Edits to a minibinder against a lipoyl-binding domain

The target is a lipoyl-binding domain-containing protein from Acidobacteriota.

Target sequence: MLKVKAWLTHKGVRKAPMHSGYRPAAFFFPDHPTSAAIRLLDREELLPGERAIVEIMPVSESLVGNPSPGTIVKIGESPRHIVGQLEIIEVIRTPF

Starting binder sequence: SELDELAEEIIYRIMKTILDIILREAKENGLDKEDIREKRFQAWVILYQILYEAGASPELFKVMWKVNDRLEDEIDELQ

The predicted pose of the binder on its target:
Amino acid sequence: MLKVKAWLTHKGVRKAPMHSGYRPAAFFFPDHPTSAAIRLLDREELLPGERAIVEIMPVSESLVGNPSPGTIVKIGESPRHIVGQLEIIEVIRTPF
Amino acid sequence: SELDELAEEIIYRIMKTILDIILREAKENGLDKEDIREKRFQAWVILYQILYEAGASPELFKVMWKVNDRLEDEIDELQ
Repeated sequence: MLKVKAWLTHKGVRKAPMHSGYRPAAFFFPDHPTSAAIRLLDREELLPGERAIVEIMPVSESLVGNPSPGTIVKIGESPRHIVGQLEIIEVIRTPF
Repeated sequence: SELDELAEEIIYRIMKTILDIILREAKENGLDKEDIREKRFQAWVILYQILYEAGASPELFKVMWKVNDRLEDEIDELQ
């Protein structure tokens, strides 16, 4: 199982808050997005301009790679509408 | 190529059908343009991931992105 812990910044391009279960595309690789579910750990919603630590559960492990801590990953509703960013804290791989 | 043009038409028709369903839901439930973009792109990314796992060629992914651009243009032009 793959989880990614990161700082999520809501850049305010989208006016709506982000909630747990939000599934933007994450661009760990610029040309190969993966759908990734976001789970807020300390709040019910993340407002425009806010930043919080989240867990991300990407759909495709191969489209995550092994990003270093501090790597910036864009998230968006399309390449034209990047709505936030992730700053990677750690990638958590657990055997099943 | 002729195969690329066929693939583009097939992918576009699938994604356009999904977009039309989203647009109907948006009208019924008062969803805005941001919601339409999000739901449409989510569907496209799922198809992308399916093709990626199936080992699709780089040419097919170029077609996927071309279809994405067409759909984004259509959404941007909504009133």

All structures and binding outcomes here are computed predictions, not assay results.

The first variant makes binder edits F41Y and Q42E. F41 lies against target A25, F27 and E77 to P79, while Q42 hydrogen-bonds to target R23's backbone. Is any binding penalty predicted relative to the parent, the best design so far? Yes, a penalty. The variant cannot be placed reliably on the target, so contacts offer no explanation.

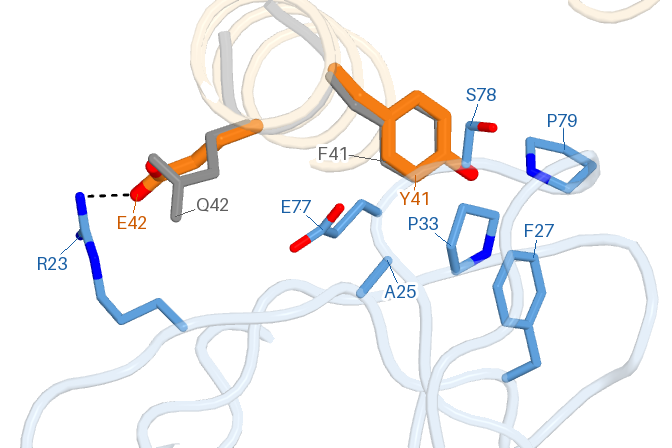
F41Y and Q42E near target R23, A25 and F27, with old side chains gray, new ones orange and target residues blue. Dashes in these pictures mark polar contacts in a single prediction; the text goes by what most predictions agree on, which may be fewer bonds.

In the binder, E38 forms a salt bridge with target R14 but sits beside target E77, while F61 makes no lasting contact. Do E38A and F61I give firmer predicted binding? Yes, firmer, and both carry forward. A38 still touches E77, and I61 stays clear of the target. Removing repulsion between the glutamates may outweigh the lost bridge, though neither edit is tested alone.

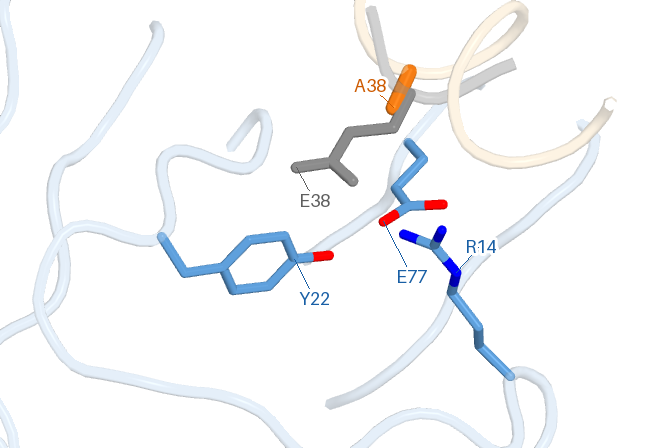
E38A with target R14 and E77.

Binder Q49, in helix 2, touches target V59 and hydrogen-bonds to target T34 and the S35 backbone. Does Q49E weaken or strengthen predicted binding? It strengthens it, and E49 joins the parent. The contacts are unchanged, but a carboxylate may accept those hydrogen bonds more strongly than an amide.

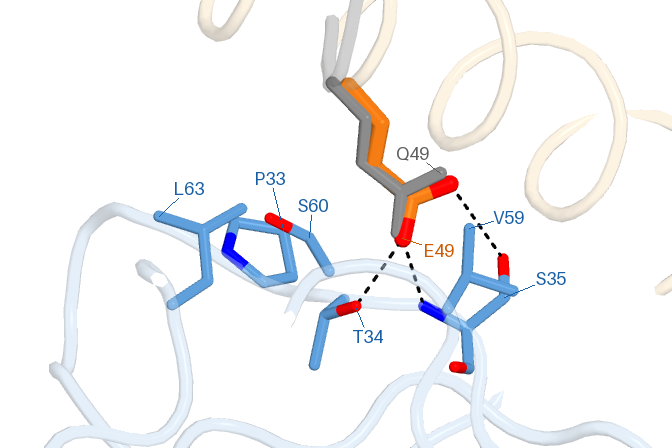
Q49E with target T34, S35 and V59.

Binder E72, in helix 3, hydrogen-bonds to target S78 and pairs with target R80. Could E72F weaken the interaction? Yes, it is predicted to. F72 rests against target S78 and H81, and the binder shifts, losing the bridge from its D35 to target R14. A bulky ring that can replace neither polar bond probably suits this spot poorly.

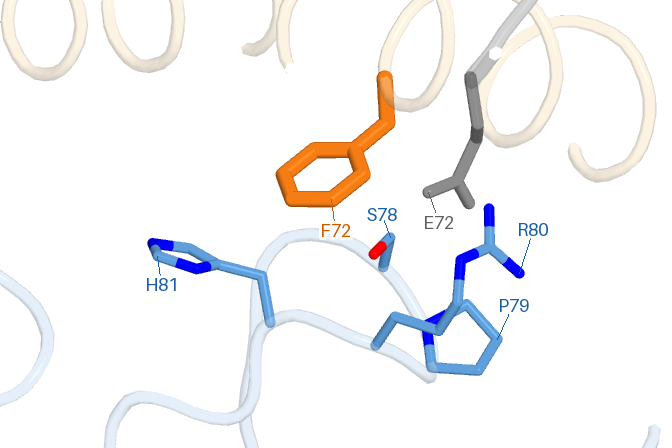
E72F with target S78, R80 and H81.

V45T alters a binder valine touching target P33 and T34, while E72D shortens the binder's link to target S78 and R80. Should this variant bind worse than the parent? Yes, worse, by prediction. T45 touches target T34 and S35, and D72 keeps the R80 bridge but loses the S78 bond. Binder E53 and D69 also lose their links to target S60 and R80. These losses may add up, but neither edit can be singled out.

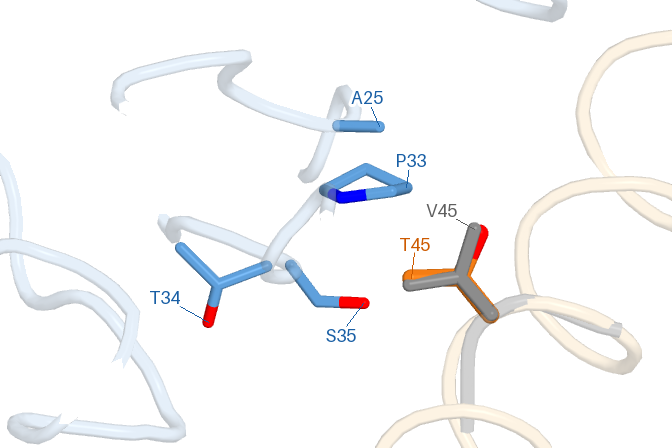
V45T with target P33, T34 and S35.

F41G removes the binder's ring from target A25, F27 and E77 to P79, and Q42R replaces the glutamine bonded to target R23. Any predicted binding penalty? Yes, there is one. G41 only grazes the target, R42 pairs with target E77, and binder E34 and D35 lose target R14. The new bridge apparently fails to compensate for this rearrangement.

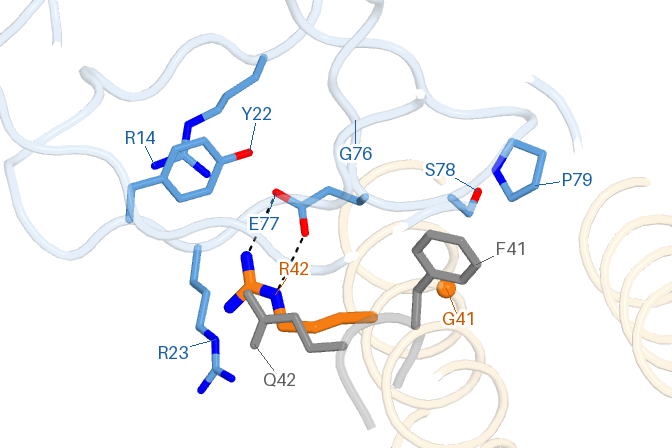
F41G and Q42R with target R14, R23 and E77.

Binder Y48 lies against target H32 and P33, hydrogen-bonding to H32 and the D31 backbone; binder P58 has no lasting contact. Do Y48S and P58Q leave the target bound more firmly? No, about as firmly in the prediction, so the parent stays. S48 just brushes P33, and Q58 makes no stable contact. Binder I61 now meets H32, perhaps partly covering for the tyrosine.

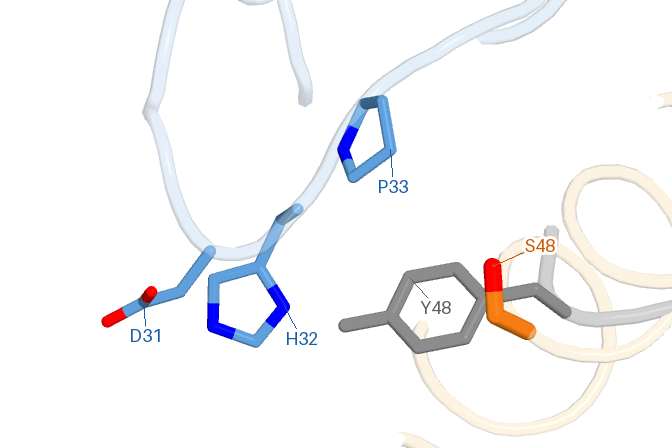
Y48S with target D31, H32 and P33.

The next variant pairs Q42R with Y48S, replacing the binder residues bonded to target R23 and to target D31 and H32. Does predicted binding weaken or strengthen? Neither; it holds roughly steady, and the parent is unchanged. R42 lies against the like-charged R23, and binder I61 again reaches H32. Both substitutions seem tolerable here.

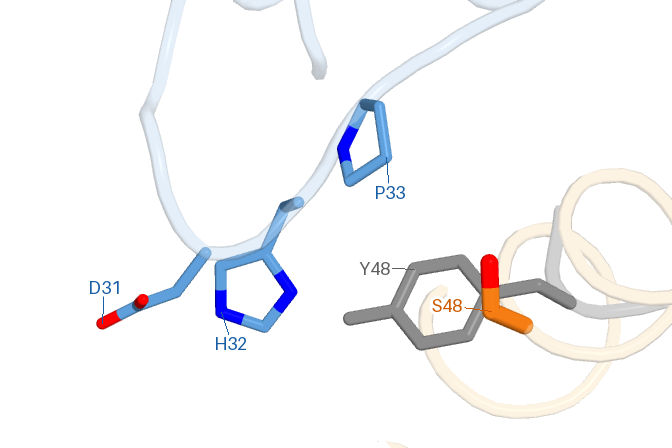
Y48S with target D31, H32 and P33.

Binder E49 hydrogen-bonds to target T34 and S35 and touches target V59. Could E49Y weaken the interaction? Yes, weaker binding is expected. Y49 leans on target V59 and S60 without those hydrogen bonds, and binder contacts with target R14 disappear. The site probably needs a slimmer hydrogen-bond acceptor.

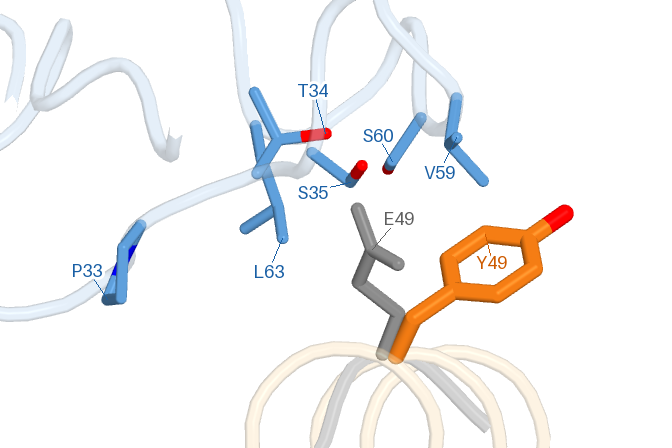
E49Y with target T34, S35, V59 and S60.

Binder D35 bridges to target R14, and binder R37 hydrogen-bonds to target H81. Should a variant with D35E and R37Y bind worse than the parent? Yes, the prediction is worse. E35 finds no stable partner despite keeping the charge, and Y37 only skims target E77. Losing both polar links is a plausible cause, though their shares are unknown.

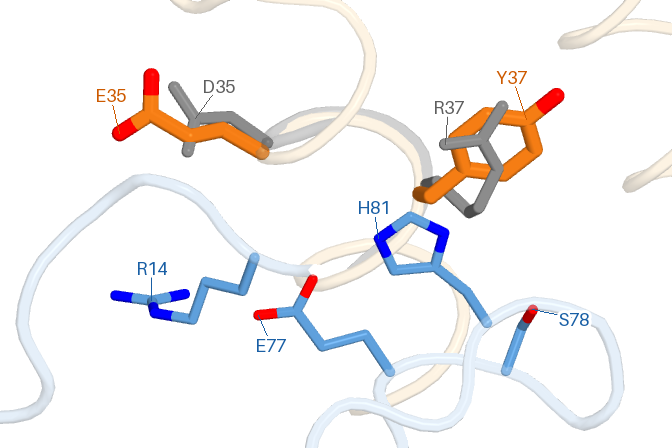
D35E and R37Y with target R14, E77 and H81.

F41A trims the binder's ring beside target A25, F27 and P79 to a methyl group, while Q42R replaces its contact with target R23. Is there a predicted binding penalty? Yes, a large one. No dependable bound arrangement emerges, leaving the cause unclear.

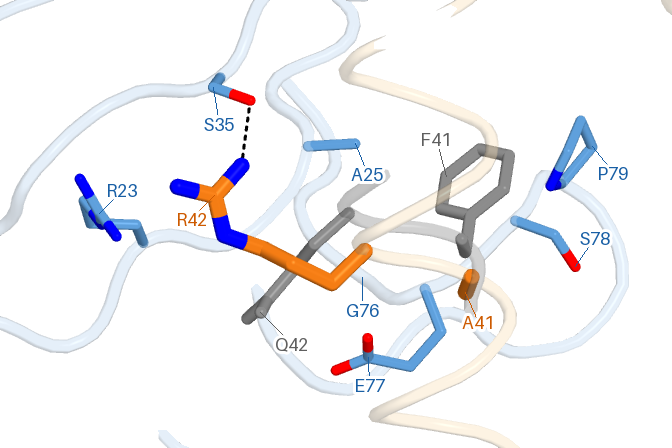
F41A and Q42R with target R23, A25 and P79.

Now F41G removes that same binder ring, and V45T changes the valine beside target P33 and T34. Is firmer binding predicted than for the parent? Yes, and both edits carry forward. G41 hardly meets the target, but T45 touches target A25, P33, T34 and S35, and binder E49 gains a hydrogen bond to target S60. Each edit has lost in other pairings, so the combination may matter, perhaps letting helix 2 settle differently.

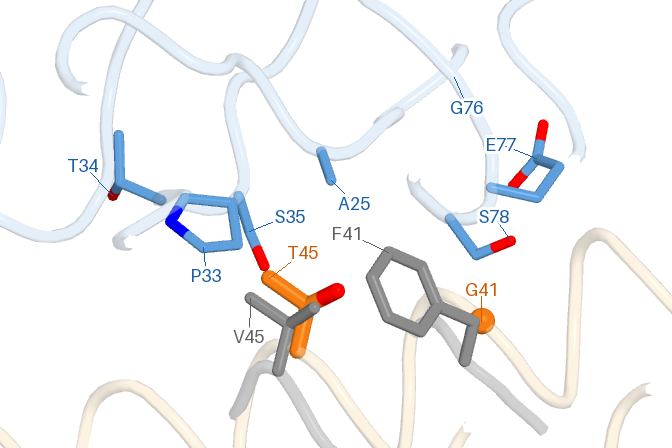
F41G and V45T with target A25, P33, T34 and S35.

Binder T45 touches target A25 and P33 to S35, and binder Y48 bonds to target D31 and H32. Do T45V and Y48S weaken or strengthen predicted binding? Neither, and the parent stands. V45 keeps only A25 and P33, and S48 loses contact. New contacts from binder W44 to target P79 and binder I61 to target H32 may compensate.

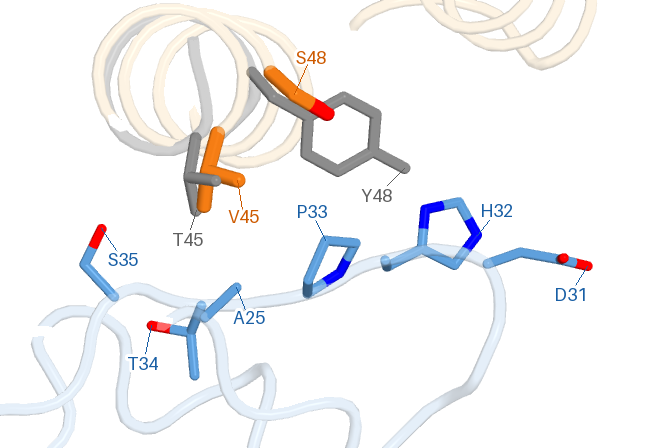
T45V and Y48S with target A25, H32 and P33.

Binder I46 grazes target S35, while binder E72 bonds to target S78 and touches target R80. Could I46E with E72K weaken the interaction? Unlikely; predicted binding stays similar, and neither is kept. E46 bridges to target R23 and hydrogen-bonds to S35, whereas K72 brings positive charge beside R80, which loses its bridge to binder D76. Gain and loss may cancel.

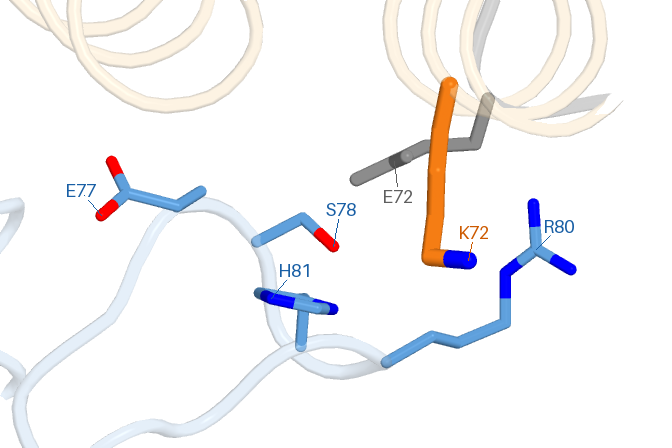
E72K with target S78 and R80.

Binder Q42 now rests against target R23, while binder W65 touches target P33 and P79 and bonds to the D31 backbone. Should Q42I with W65V bind worse than the parent? No, it is predicted to bind better and becomes the parent. I42 still touches R23, and V65 has no lasting contact. Binder W44 reaches P79 and binder N68 bonds to target S78, so removing bulk may let neighbors settle in, although neither edit is isolated.

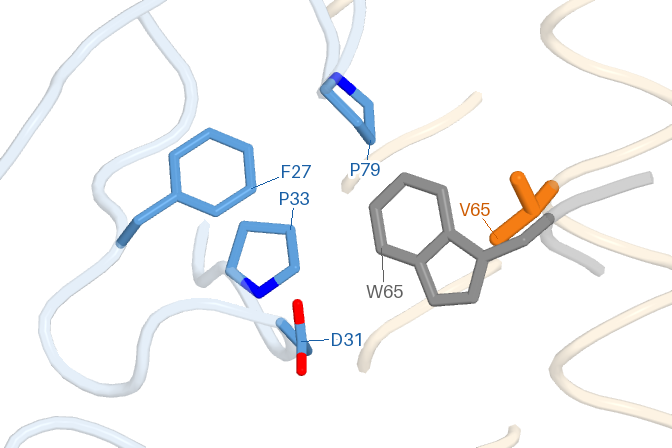
W65V with target D31, P33 and P79.

Binder R37 touches target E77 and H81, and binder E72 meets target S78 and R80. Any predicted penalty from R37H with E72L? Yes, a large one. The binder's placement is too uncertain to read contacts from. Leucine, like phenylalanine, may suit the polar surroundings of position 72 poorly, but H37 could also be responsible.

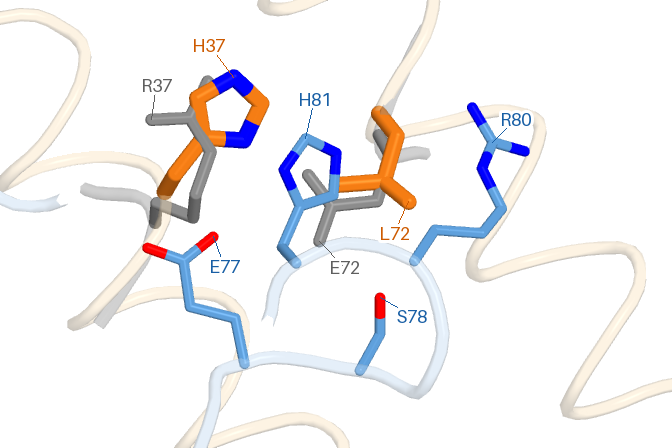
R37H and E72L with target E77, S78, R80 and H81.

Binder V65 has no lasting contact, and binder E72 bonds to target S78 beside R80. Do V65W and E72D leave the target bound more firmly? No, about equally by prediction, so the parent remains. W65 regains target P33 and P79, and D72 bonds to S78 and bridges to R80. The new contacts of binder W44 and N68 vanish, suggesting an even trade.

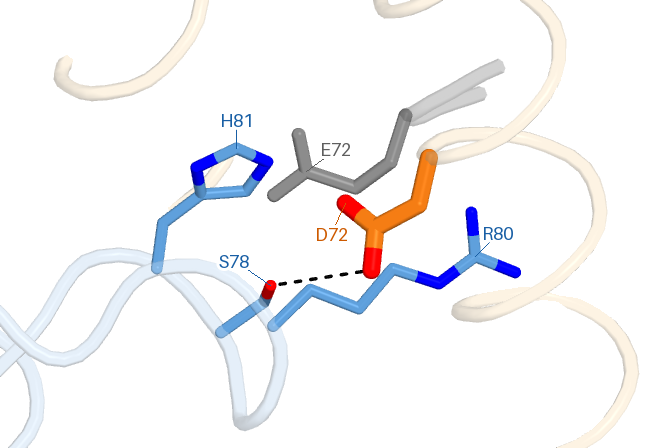
E72D with target S78 and R80.

The best design overall carries E38A, F41G, Q42I, V45T, Q49E, F61I and W65V. It is predicted to bind far better than the start, with a confidently modelled interface.

Final binder sequence: SELDELAEEIIYRIMKTILDIILREAKENGLDKEDIRAKRGIAWTILYEILYEAGASPELIKVMVKVNDRLEDEIDELQ

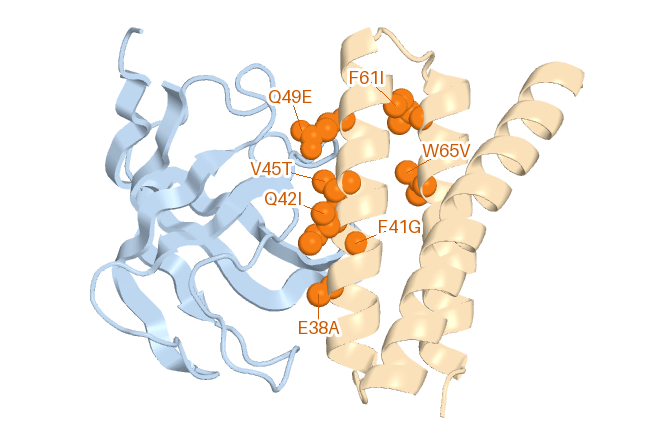
The final complex, with the target pale blue, the binder pale orange and changed side chains as orange spheres.

The predictions favor a binder whose helix 2 meets target P33 to S35 with compact side chains. The clearest preference is at binder position 49, where glutamate, bonding to target T34, S35 and S60, beats glutamine and tyrosine. Threonine at binder 45 works alongside glycine at 41, and alanine at 38 avoids placing an acid beside target E77. Binder Y48 and Y52 cover target H32, though Y48 appears replaceable. Binder E34 bonds to the backbone of target K15 and A16, and binder E53 to target S60 and S62.

On helix 3, the predictions favor binder acids D69, D73 and D76 around target R80, with N68 and E72 bonding to target S78. Large rings at binder 41 and 65 are dispensable given suitable accompanying edits. They argue against tyrosine at binder 49, hydrophobic residues at 72 and, more tentatively, replacing binder R37 beside target E77 and H81.